Engineer: Let's begin with the surface the nanobody covers: loops beside exposed strands, with part of a helix, on a bacterial DUF4143 domain-containing protein. Both chains are numbered sequentially from their first residue.

The target: MVSAPEGTHASYWRTSGGAEIDLLLELPVGERWAIEIKRSLAPSPSRDFHKACDDLKPQHRFVVYPGSERFPVRAGAEAIPPVILAAELTALRK

The starting nanobody: QVQLVESGGGLVQAGDSLRLSCAASGLVSSLDEMGWFRQAPGREREFVASIILSNGKTYGTDSVKGRFAISRDNAKNTMYLQMNSLKPEDTAVYYCAALRYTSRGGAYSYWGQGTQVTVSS

Modelled complex:
């Protein structure tokens, strides 16, 4: 992750029950960001993403989508444009 | 399938209130979530508010928080958006939308034709 703090680990995550997280970021201080990727301008998180996040209890839950604004969605998640997510990761690099 | 029909739009002045309605018909028992999106000319469609049909939990974008309230009448299969303290920046076509929550994903896939809201200063 070019924009992420040094020491950030990126992975694909699947539980033994088959629930998936498209991208899991583990930041240097142990904070975890779970990400699902959608192509729609009107996304909602999948039930599998919700279940996986309930098991892993990440600090942030995001649905990355190609729009221009961030907004709240179900499952404690936030729909977020990639540019805004990248800016948040860059801000952590100080 | 599912059909969504919006009503209640119009021309009002800043500070006024409006209530939008969205009547759902067809296979409505399959829906899990309904919401409102809006689109001003030359701009991308943006989220306004949503409601989860099973438990009534609502979400709203920051710019409308405290001013807009989403609700529904289960008996009539109708969702509402109460819009108070309207501002010129709220001017847009407002769309009712709905989705089915699935294991692998979802997006709002049922859409109304939209209702115009114009707020003059």
């Amino acid at each position: 992750m070019v924009s992420a703090p040094e020491g950030t680990h990126a992975s694909y995550w699947r539980t033994s029950g088959g629930a998936e997280i498209d991208l899991l970021l583990e930041l240097p201080v142990g904070e975890r960001w779970a990400i699902e990727i959608k192509r729609s301008l009107a996304p909602s998180p999948s039930r599998d993403f919700h279940k996986a996040c309930d098991d892993l209890k990440p600090q942030h839950r995001f649905v990355v989508y190609p729009g221009s604004e961030r907004f709240p969605v179900r499952a404690g998640a936030e729909a977020i444009p990639p540019v805004i997510l990248a800016a948040e990761l860059t801000a952590l690099r100080k | 399938q599912v059909q969504l029909v919006e009503s209640g739009g119009g021309l009002v002045q800043a500070g006024d209130s409006l209530r939008l309605s969205c009547a759902a018909s067809g296979l409505v028992s399959s829906l899990d979530e309904m919401g409102w999106f809006r689109q001003a000319p030359g701009r991308e469609r943006e989220f306004v508010a949503s409601i989860i049909l099973s438990n009534g939990k609502t979400y709203g974008t920051d710019s409308v928080k405290g001013r807009f309230a989403i609700s529904r009448d289960n008996a009539k299969n109708t969702m509402y958006l109460q819009m108070n303290s309207l501002k010129p920046e709220d001017t847009a076509v407002y769309y009712c939308a709905a989705l089915r929550y699935t294991s692998r994903g979802g997006a709002y896939s049922y859409w109304g034709q939209g209702t115009q809201v114009t707020v003059s200063s």

Which contacts does it start with?

Analyst: Structures and binding outcomes here are all computed, none measured. In the model, the nanobody's first loop places Glu33 in a salt bridge with target Arg74. Its second loop packs Ile52 on Arg74 and Tyr59 on Pro72, Val73 and Arg74. The third loop, residues 99 to 108 here, runs along target residues 42 to 48, largely through backbone hydrogen bonds. Framework residues Phe37 and Trp111 pack on target Ala42, and Phe47 on Phe71. Binder Glu46 sits near target Glu69, a like charge.

Engineer: Trial 1 is Gly105Tyr + Gly106Val. Gly105 lightly touches target Lys38 and Ser46; Gly106 shares a backbone hydrogen bond with Ser44. Does this pair reduce the binder's affinity for the target?

Analyst: Yes, predicted affinity falls sharply, so the working design is unchanged. The model finds no dependable placement for the variant, so new contacts can't be read. Both swaps add bulk where glycine had none, and crowding is a plausible reason.

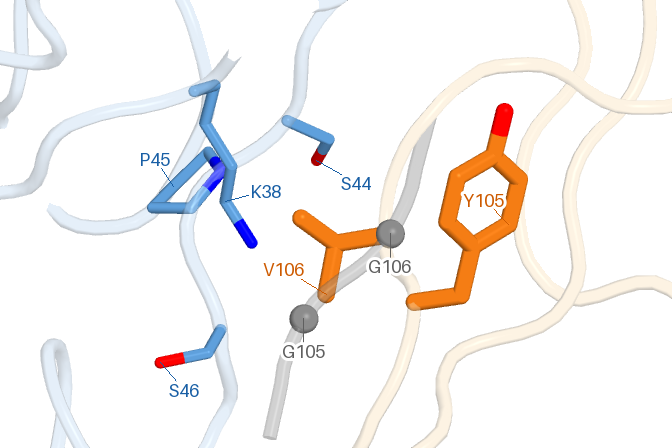
Gly105Tyr + Gly106Val near target Lys38, Ser44, Pro45 and Ser46, laid onto the earlier pose, with old side chains gray, new ones orange and target residues blue. The close-ups each come from a single predicted structure, whose polar contacts are dashed; some don't hold up in repeat predictions, and the text doesn't count them.

Engineer: Trial 2 is Thr102Tyr + Ala107Leu. Thr102 pairs backbone to backbone with target Arg47; Ala107 lies lightly against Ser40, Ala42, Pro43 and Ser44. How would you describe the impact on binding?

Analyst: Strongly negative, most likely, and the working design stays. The predicted interface is no longer well defined. Again both side chains grow, perhaps too much for a closely fitted loop, but the pair doesn't show which one matters.

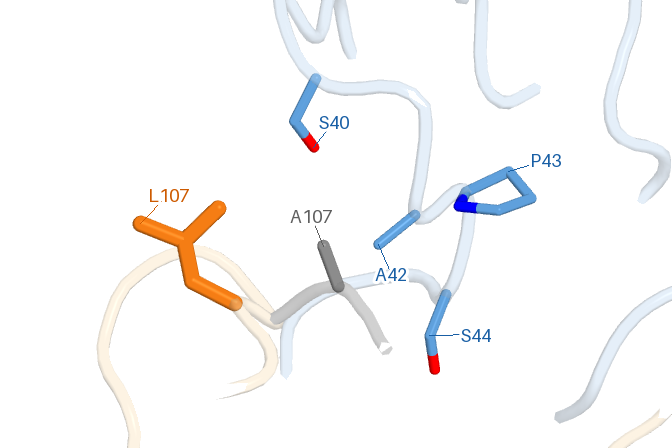
Ala107Leu beside target Ser40, Ala42, Pro43 and Ser44.

Engineer: Trial 3 is Tyr101Trp + Gly106Tyr. Tyr101 packs on target Ser46, Arg47 and Arg74, hydrogen-bonds to His50, and makes a backbone hydrogen bond to Arg47. Gly106 has its backbone bond with Ser44. Gain, loss or no change?

Analyst: A large predicted loss; nothing is carried forward. No trustworthy contacts emerge for either new residue. Tryptophan keeps an aromatic surface at 101, so the bulk added at 106 is the likelier problem, though this trial can't separate them.

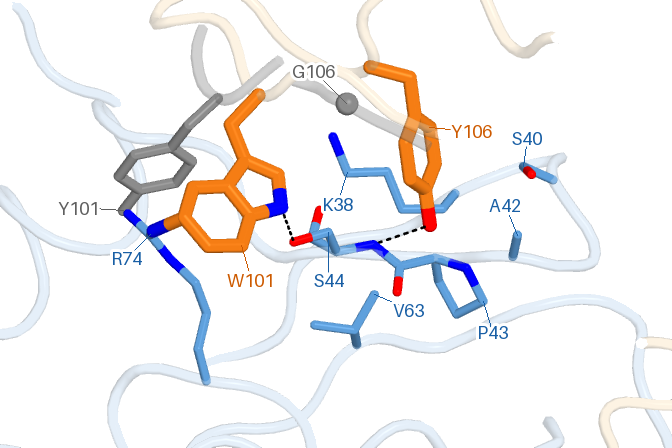
Tyr101Trp + Gly106Tyr, with target Lys38, Ser40, Ala42, Pro43, Ser44, Val63 and Arg74.

Engineer: Trial 4 is Tyr59Leu + Tyr108His. Tyr59 packs on target Pro72, Val73 and Arg74; Tyr108 packs on Ala42 and pairs with its backbone. Does the pair undermine what the working design already does well against the target?

Analyst: Yes, badly, by prediction, so the working design stands. The model can't settle how this variant sits. Leucine gives up tyrosine's aromatic ring, and histidine is more polar than tyrosine; either could weaken the packing.

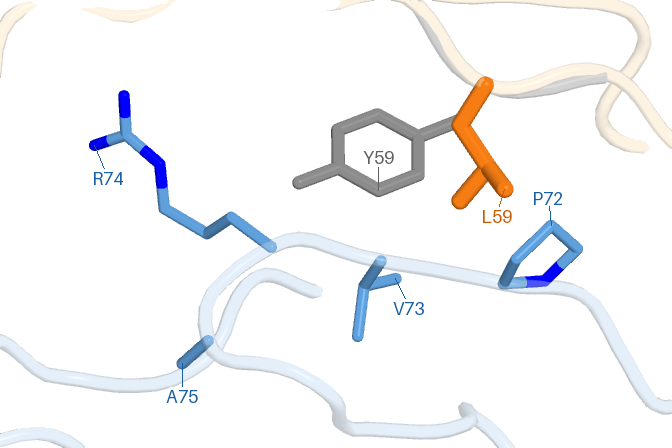
Tyr59Leu beside target Pro72, Val73, Arg74 and Ala75, laid onto the earlier pose.

Engineer: Trial 5 is Thr102Asp + Gly106Trp. The old residues make backbone hydrogen bonds with target Arg47 and Ser44, respectively. How does the variant bind compared with the working design?

Analyst: Much more weakly, by prediction, and it is set aside. Its docking is too uncertain to list contacts. Tryptophan's size at 106 is a reasonable suspect. The contacts don't explain what aspartate does at 102, since a negative charge near Arg47 might have been expected to help.

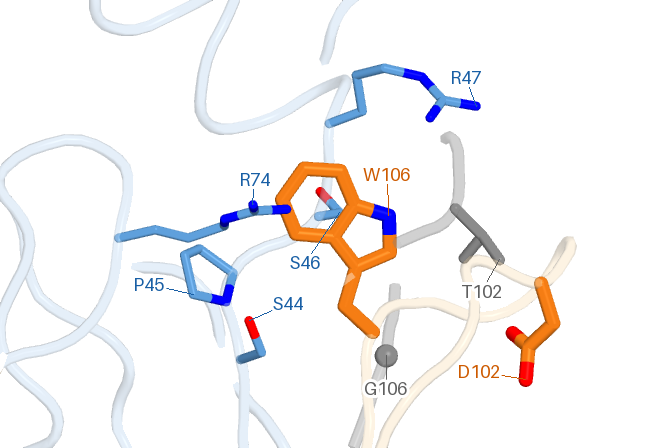
Thr102Asp + Gly106Trp near target Ser44, Pro45, Ser46, Arg47 and Arg74, laid onto the earlier pose.

Engineer: Trial 6 is Asp32Glu + Glu33Leu. Asp32 grazes target Arg74, while Glu33 forms a salt bridge with it. In what direction, if any, would this move binding?

Analyst: Steeply downward, the predictions suggest, so both original residues remain. No reliable interface is left to describe. Leucine can't replace glutamate's charge opposite Arg74, which probably matters more than lengthening an acid at 32.

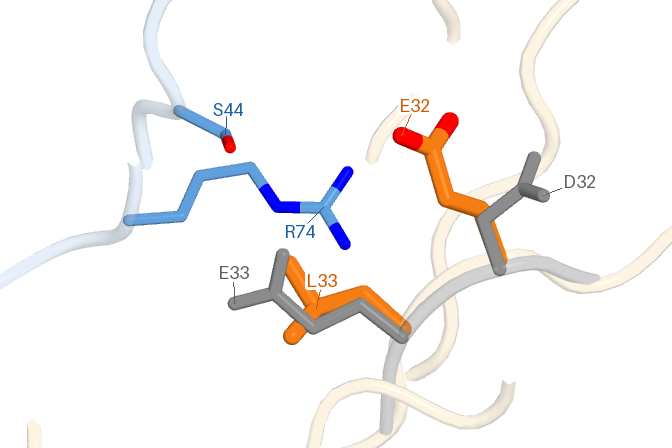
Asp32Glu + Glu33Leu near target Ser44 and Arg74, laid onto the earlier pose.

Engineer: Trial 7 is Tyr101Val + Gly106Phe. Tyr101 has its packing on target Ser46, Arg47 and Arg74 and its bonds to Arg47 and His50; Gly106 has its backbone bond with Ser44. Does the pair reduce affinity?

Analyst: Yes, predicted affinity drops a great deal, and the working design holds. The variant's position on the target is unresolved. Valine is smaller and has no ring or hydroxyl, while phenylalanine adds bulk at 106, so both may contribute.

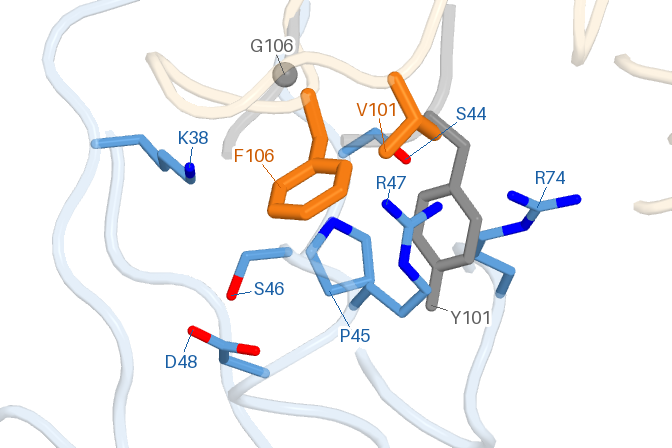
Tyr101Val + Gly106Phe near target Lys38, Ser44, Pro45, Ser46, Arg47, Asp48 and Arg74, laid onto the earlier pose.

Engineer: Trial 8 is Ile52Glu + Tyr108Phe. Ile52 packs on target Arg74; Tyr108 packs on Ala42 and pairs with its backbone. How would you describe the impact on binding?

Analyst: Positive, most likely, and plainly so. Both swaps enter the working design. Glu52 still packs on Arg74 and adds a salt bridge, while Phe108 keeps both contacts with Ala42. The new opposite charge is the likelier source of the gain, though the swaps weren't separated.

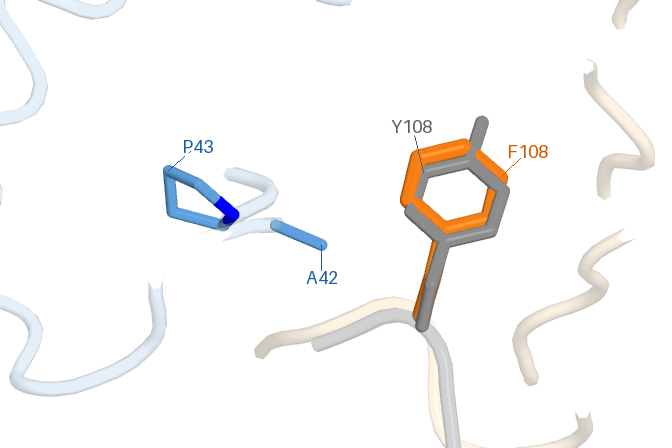
Tyr108Phe beside target Ala42 and Pro43.

Engineer: Trial 9 builds on that with Glu33Ile + Tyr101Leu. Glu33 holds its salt bridge with target Arg74; Tyr101 packs on Ser46, Arg47 and Arg74 and bonds to Arg47 and His50. Gain, loss or no change?

Analyst: Loss, and a large one by prediction; the working design keeps Glu33 and Tyr101. The modelled complex loses its definition. One swap removes a charge facing Arg74 and the other an aromatic ring, so either could be responsible.

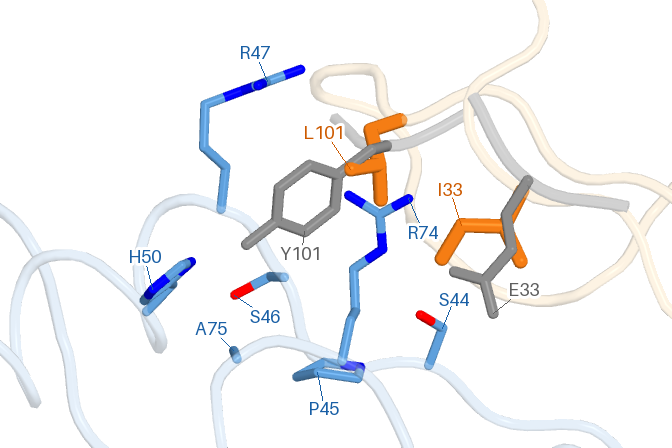
Glu33Ile + Tyr101Leu near target Ser44, Pro45, Ser46, Arg47, His50, Arg74 and Ala75, laid onto the earlier pose.

Engineer: Trial 10 is Glu33Ala + Phe108Tyr, the second swap restoring the starting residue. Glu33 salt-bridges target Arg74; Phe108 packs on Ala42 and pairs with its backbone. Does this undermine what the working design does well?

Analyst: Yes, severely, by prediction, and neither swap is kept. No firm contacts can be assigned. Tyr108 was already tolerated in the starting design, so losing the charge at 33 is the likelier cause.

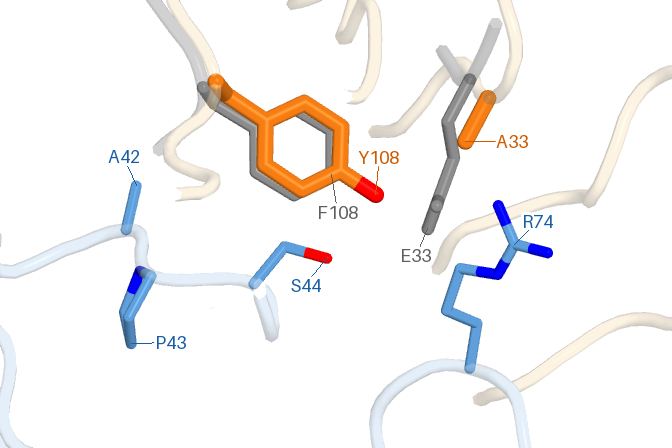
Glu33Ala + Phe108Tyr near target Ala42, Pro43, Ser44 and Arg74.

Engineer: Trial 11 is Tyr101Trp + Ala107Ser. Tyr101 has the packing and hydrogen bonds already described; Ala107 only skims target Ser40, Ala42, Pro43 and Ser44. How does the variant bind compared with the working design?

Analyst: More tightly, by prediction, so both swaps are carried forward. Trp101 packs on Ser46, Arg47, His50 and Arg74, its side chain hydrogen-bonds to Pro45's backbone, and its own backbone still bonds to Arg47. Ser107 packs on Pro43 and bonds to Ser44's backbone. The wider aromatic surface and added hydroxyl probably outweigh what goes missing: Glu52's salt bridge and the backbone bonds of Arg104 to Lys38 and Gly106 with Ser44.

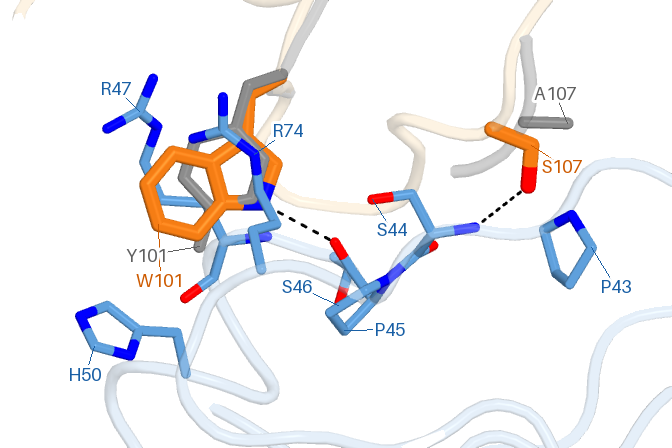
Tyr101Trp + Ala107Ser near target Pro43, Ser44, Pro45, Ser46, Arg47, His50 and Arg74.

Engineer: Trial 12 is Tyr59Leu + Phe108Ile. Tyr59 packs on target Pro72, Val73 and Arg74; Phe108 packs on Ala42 and pairs with its backbone. In what direction would this move binding?

Analyst: Far downward, by prediction, leaving the working design as it was. The model offers no stable arrangement. Both swaps replace an aromatic ring with an aliphatic side chain, which may not fill the same space.

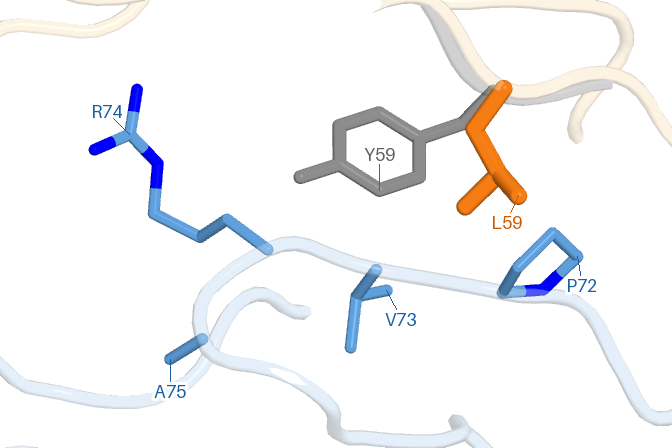
Tyr59Leu beside target Pro72, Val73, Arg74 and Ala75, laid onto the earlier pose.

Engineer: Trial 13 is Arg104Asn + Gly105Leu. Arg104 lightly touches target Lys38, Ser46 and Asp48; Gly105 brushes Lys38, Pro45, Ser46 and Arg47. Does the pair reduce affinity?

Analyst: Yes, predicted affinity declines, and the working design stays. Asn104 gains hydrogen bonds to Arg47 and Asp48, and Glu52 regains its salt bridge. But Trp101 and Thr102 lose their backbone bonds with Arg47, and Leu105 touches only Lys38. Leucine's bulk may have shifted the loop, at a cost the new polar contacts don't cover.

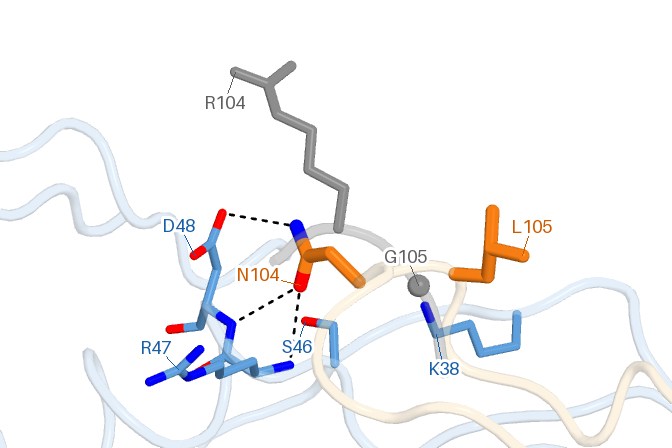
Arg104Asn + Gly105Leu near target Lys38, Ser46, Arg47 and Asp48.

Engineer: Trial 14 is Glu52Asp + Trp101Asn. Glu52 packs on target Arg74; Trp101 packs on Ser46, Arg47, His50 and Arg74 and bonds to Pro45 and Arg47. How would you describe the impact on binding?

Analyst: Very negative, most likely, so neither swap is adopted. Asp52 still packs on Arg74 and forms a salt bridge, but Asn101 reaches only Arg47. Ser107 also loses its contacts with Pro43 and Ser44. The small polar side chain at 101 is the likelier weakness, because the acid at 52 keeps its role.

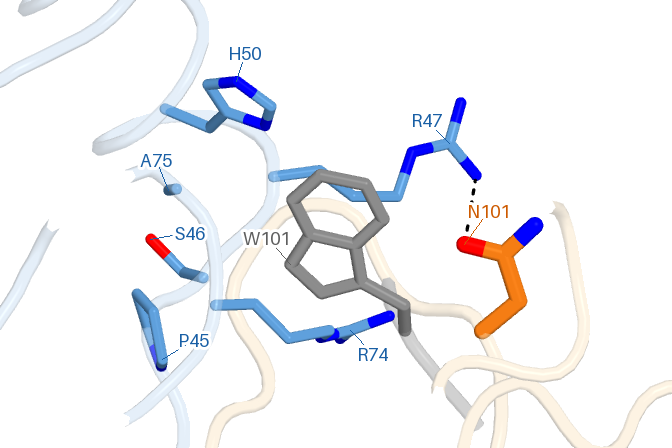
Trp101Asn near target Pro45, Ser46, Arg47, His50, Arg74 and Ala75.

Engineer: Trial 15 is Asp32Ser + Leu99Pro. Asp32 makes a backbone hydrogen bond to target Arg74; Leu99 lightly meets Ser44. Gain, loss or no change?

Analyst: A heavy loss by prediction; the working design is untouched. The binding arrangement becomes unclear. Proline restricts the backbone and may disturb the third loop, while serine gives up a negative charge near Arg74. The trial can't apportion the damage.

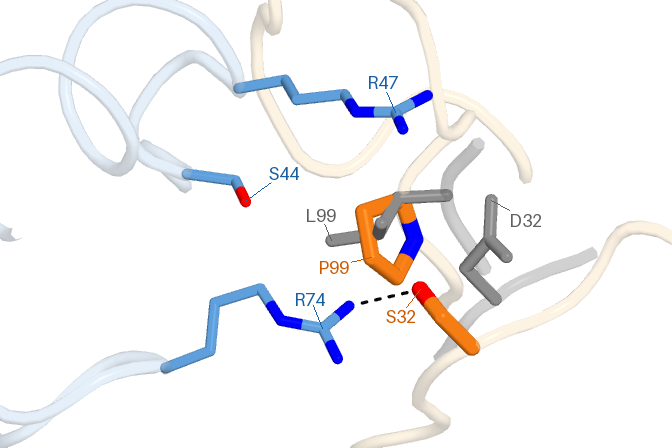
Asp32Ser + Leu99Pro near target Ser44, Arg47 and Arg74.

Engineer: Trial 16 is Trp101Leu + Ser103Pro. Trp101 has its broad packing and its bonds to target Pro45 and Arg47; Ser103 pairs backbone to backbone with Asp48. Does this undermine what the working design does well?

Analyst: Yes, by prediction it weakens binding, and the swaps are dropped. Leu101 keeps the backbone bond to Arg47 but packs only on Arg74. Pro103 retains the Asp48 pairing and adds a backbone bond to Ser46. Losing tryptophan's aromatic surface is the likelier reason, since 103 keeps its contact.

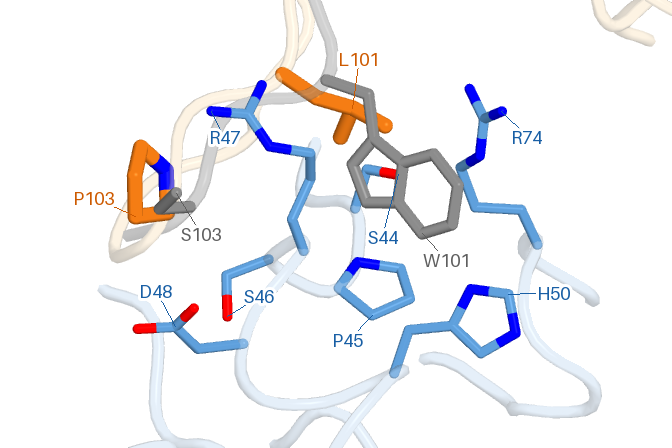
Trp101Leu + Ser103Pro near target Ser44, Pro45, Ser46, Arg47, Asp48, His50 and Arg74.

Engineer: Which design stands best overall?

Analyst: The one reached in trial 11, carrying Ile52Glu, Tyr108Phe, Tyr101Trp and Ala107Ser. It is predicted to bind far better than the start.

The final nanobody: QVQLVESGGGLVQAGDSLRLSCAASGLVSSLDEMGWFRQAPGREREFVASIELSNGKTYGTDSVKGRFAISRDNAKNTMYLQMNSLKPEDTAVYYCAALRWTSRGGSFSYWGQGTQVTVSS

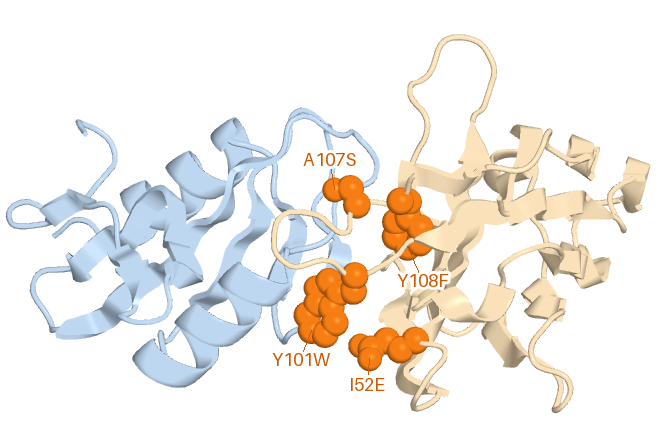
The whole final complex, target pale blue and nanobody pale orange, with side chains that differ from the start shown as orange spheres.

Engineer: What does this target want from a binder?

Analyst: The predictions favor acids facing target Arg74. Glu33 looks important: leucine, isoleucine and alanine there all appear in losing pairs. At 52, glutamate arrives with a gain, and aspartate also keeps the contact. Asp32 is best left alone, as glutamate and serine both feature in losses.

They also favor a broad aromatic at 101, where tryptophan covers Ser46, Arg47, His50 and Arg74; valine, leucine and asparagine all accompany losses. Tyr59 suits Pro72, Val73 and Arg74 better than leucine seems to. At 108, tyrosine and phenylalanine both serve against Ala42, while histidine and isoleucine appear only in losses, each time alongside Tyr59Leu.

In the third loop, keep side chains small at 105, 106 and 107. Every larger residue tried there belongs to a losing pair, whereas Ser107 adds contacts with Pro43 and Ser44. Keep Thr102 for its backbone pairing with Arg47, and be wary of proline at 99. Most swaps were tested in pairs, so these are leanings, not isolated effects. Glu46, close to target Glu69, remains an untested mismatch of charge.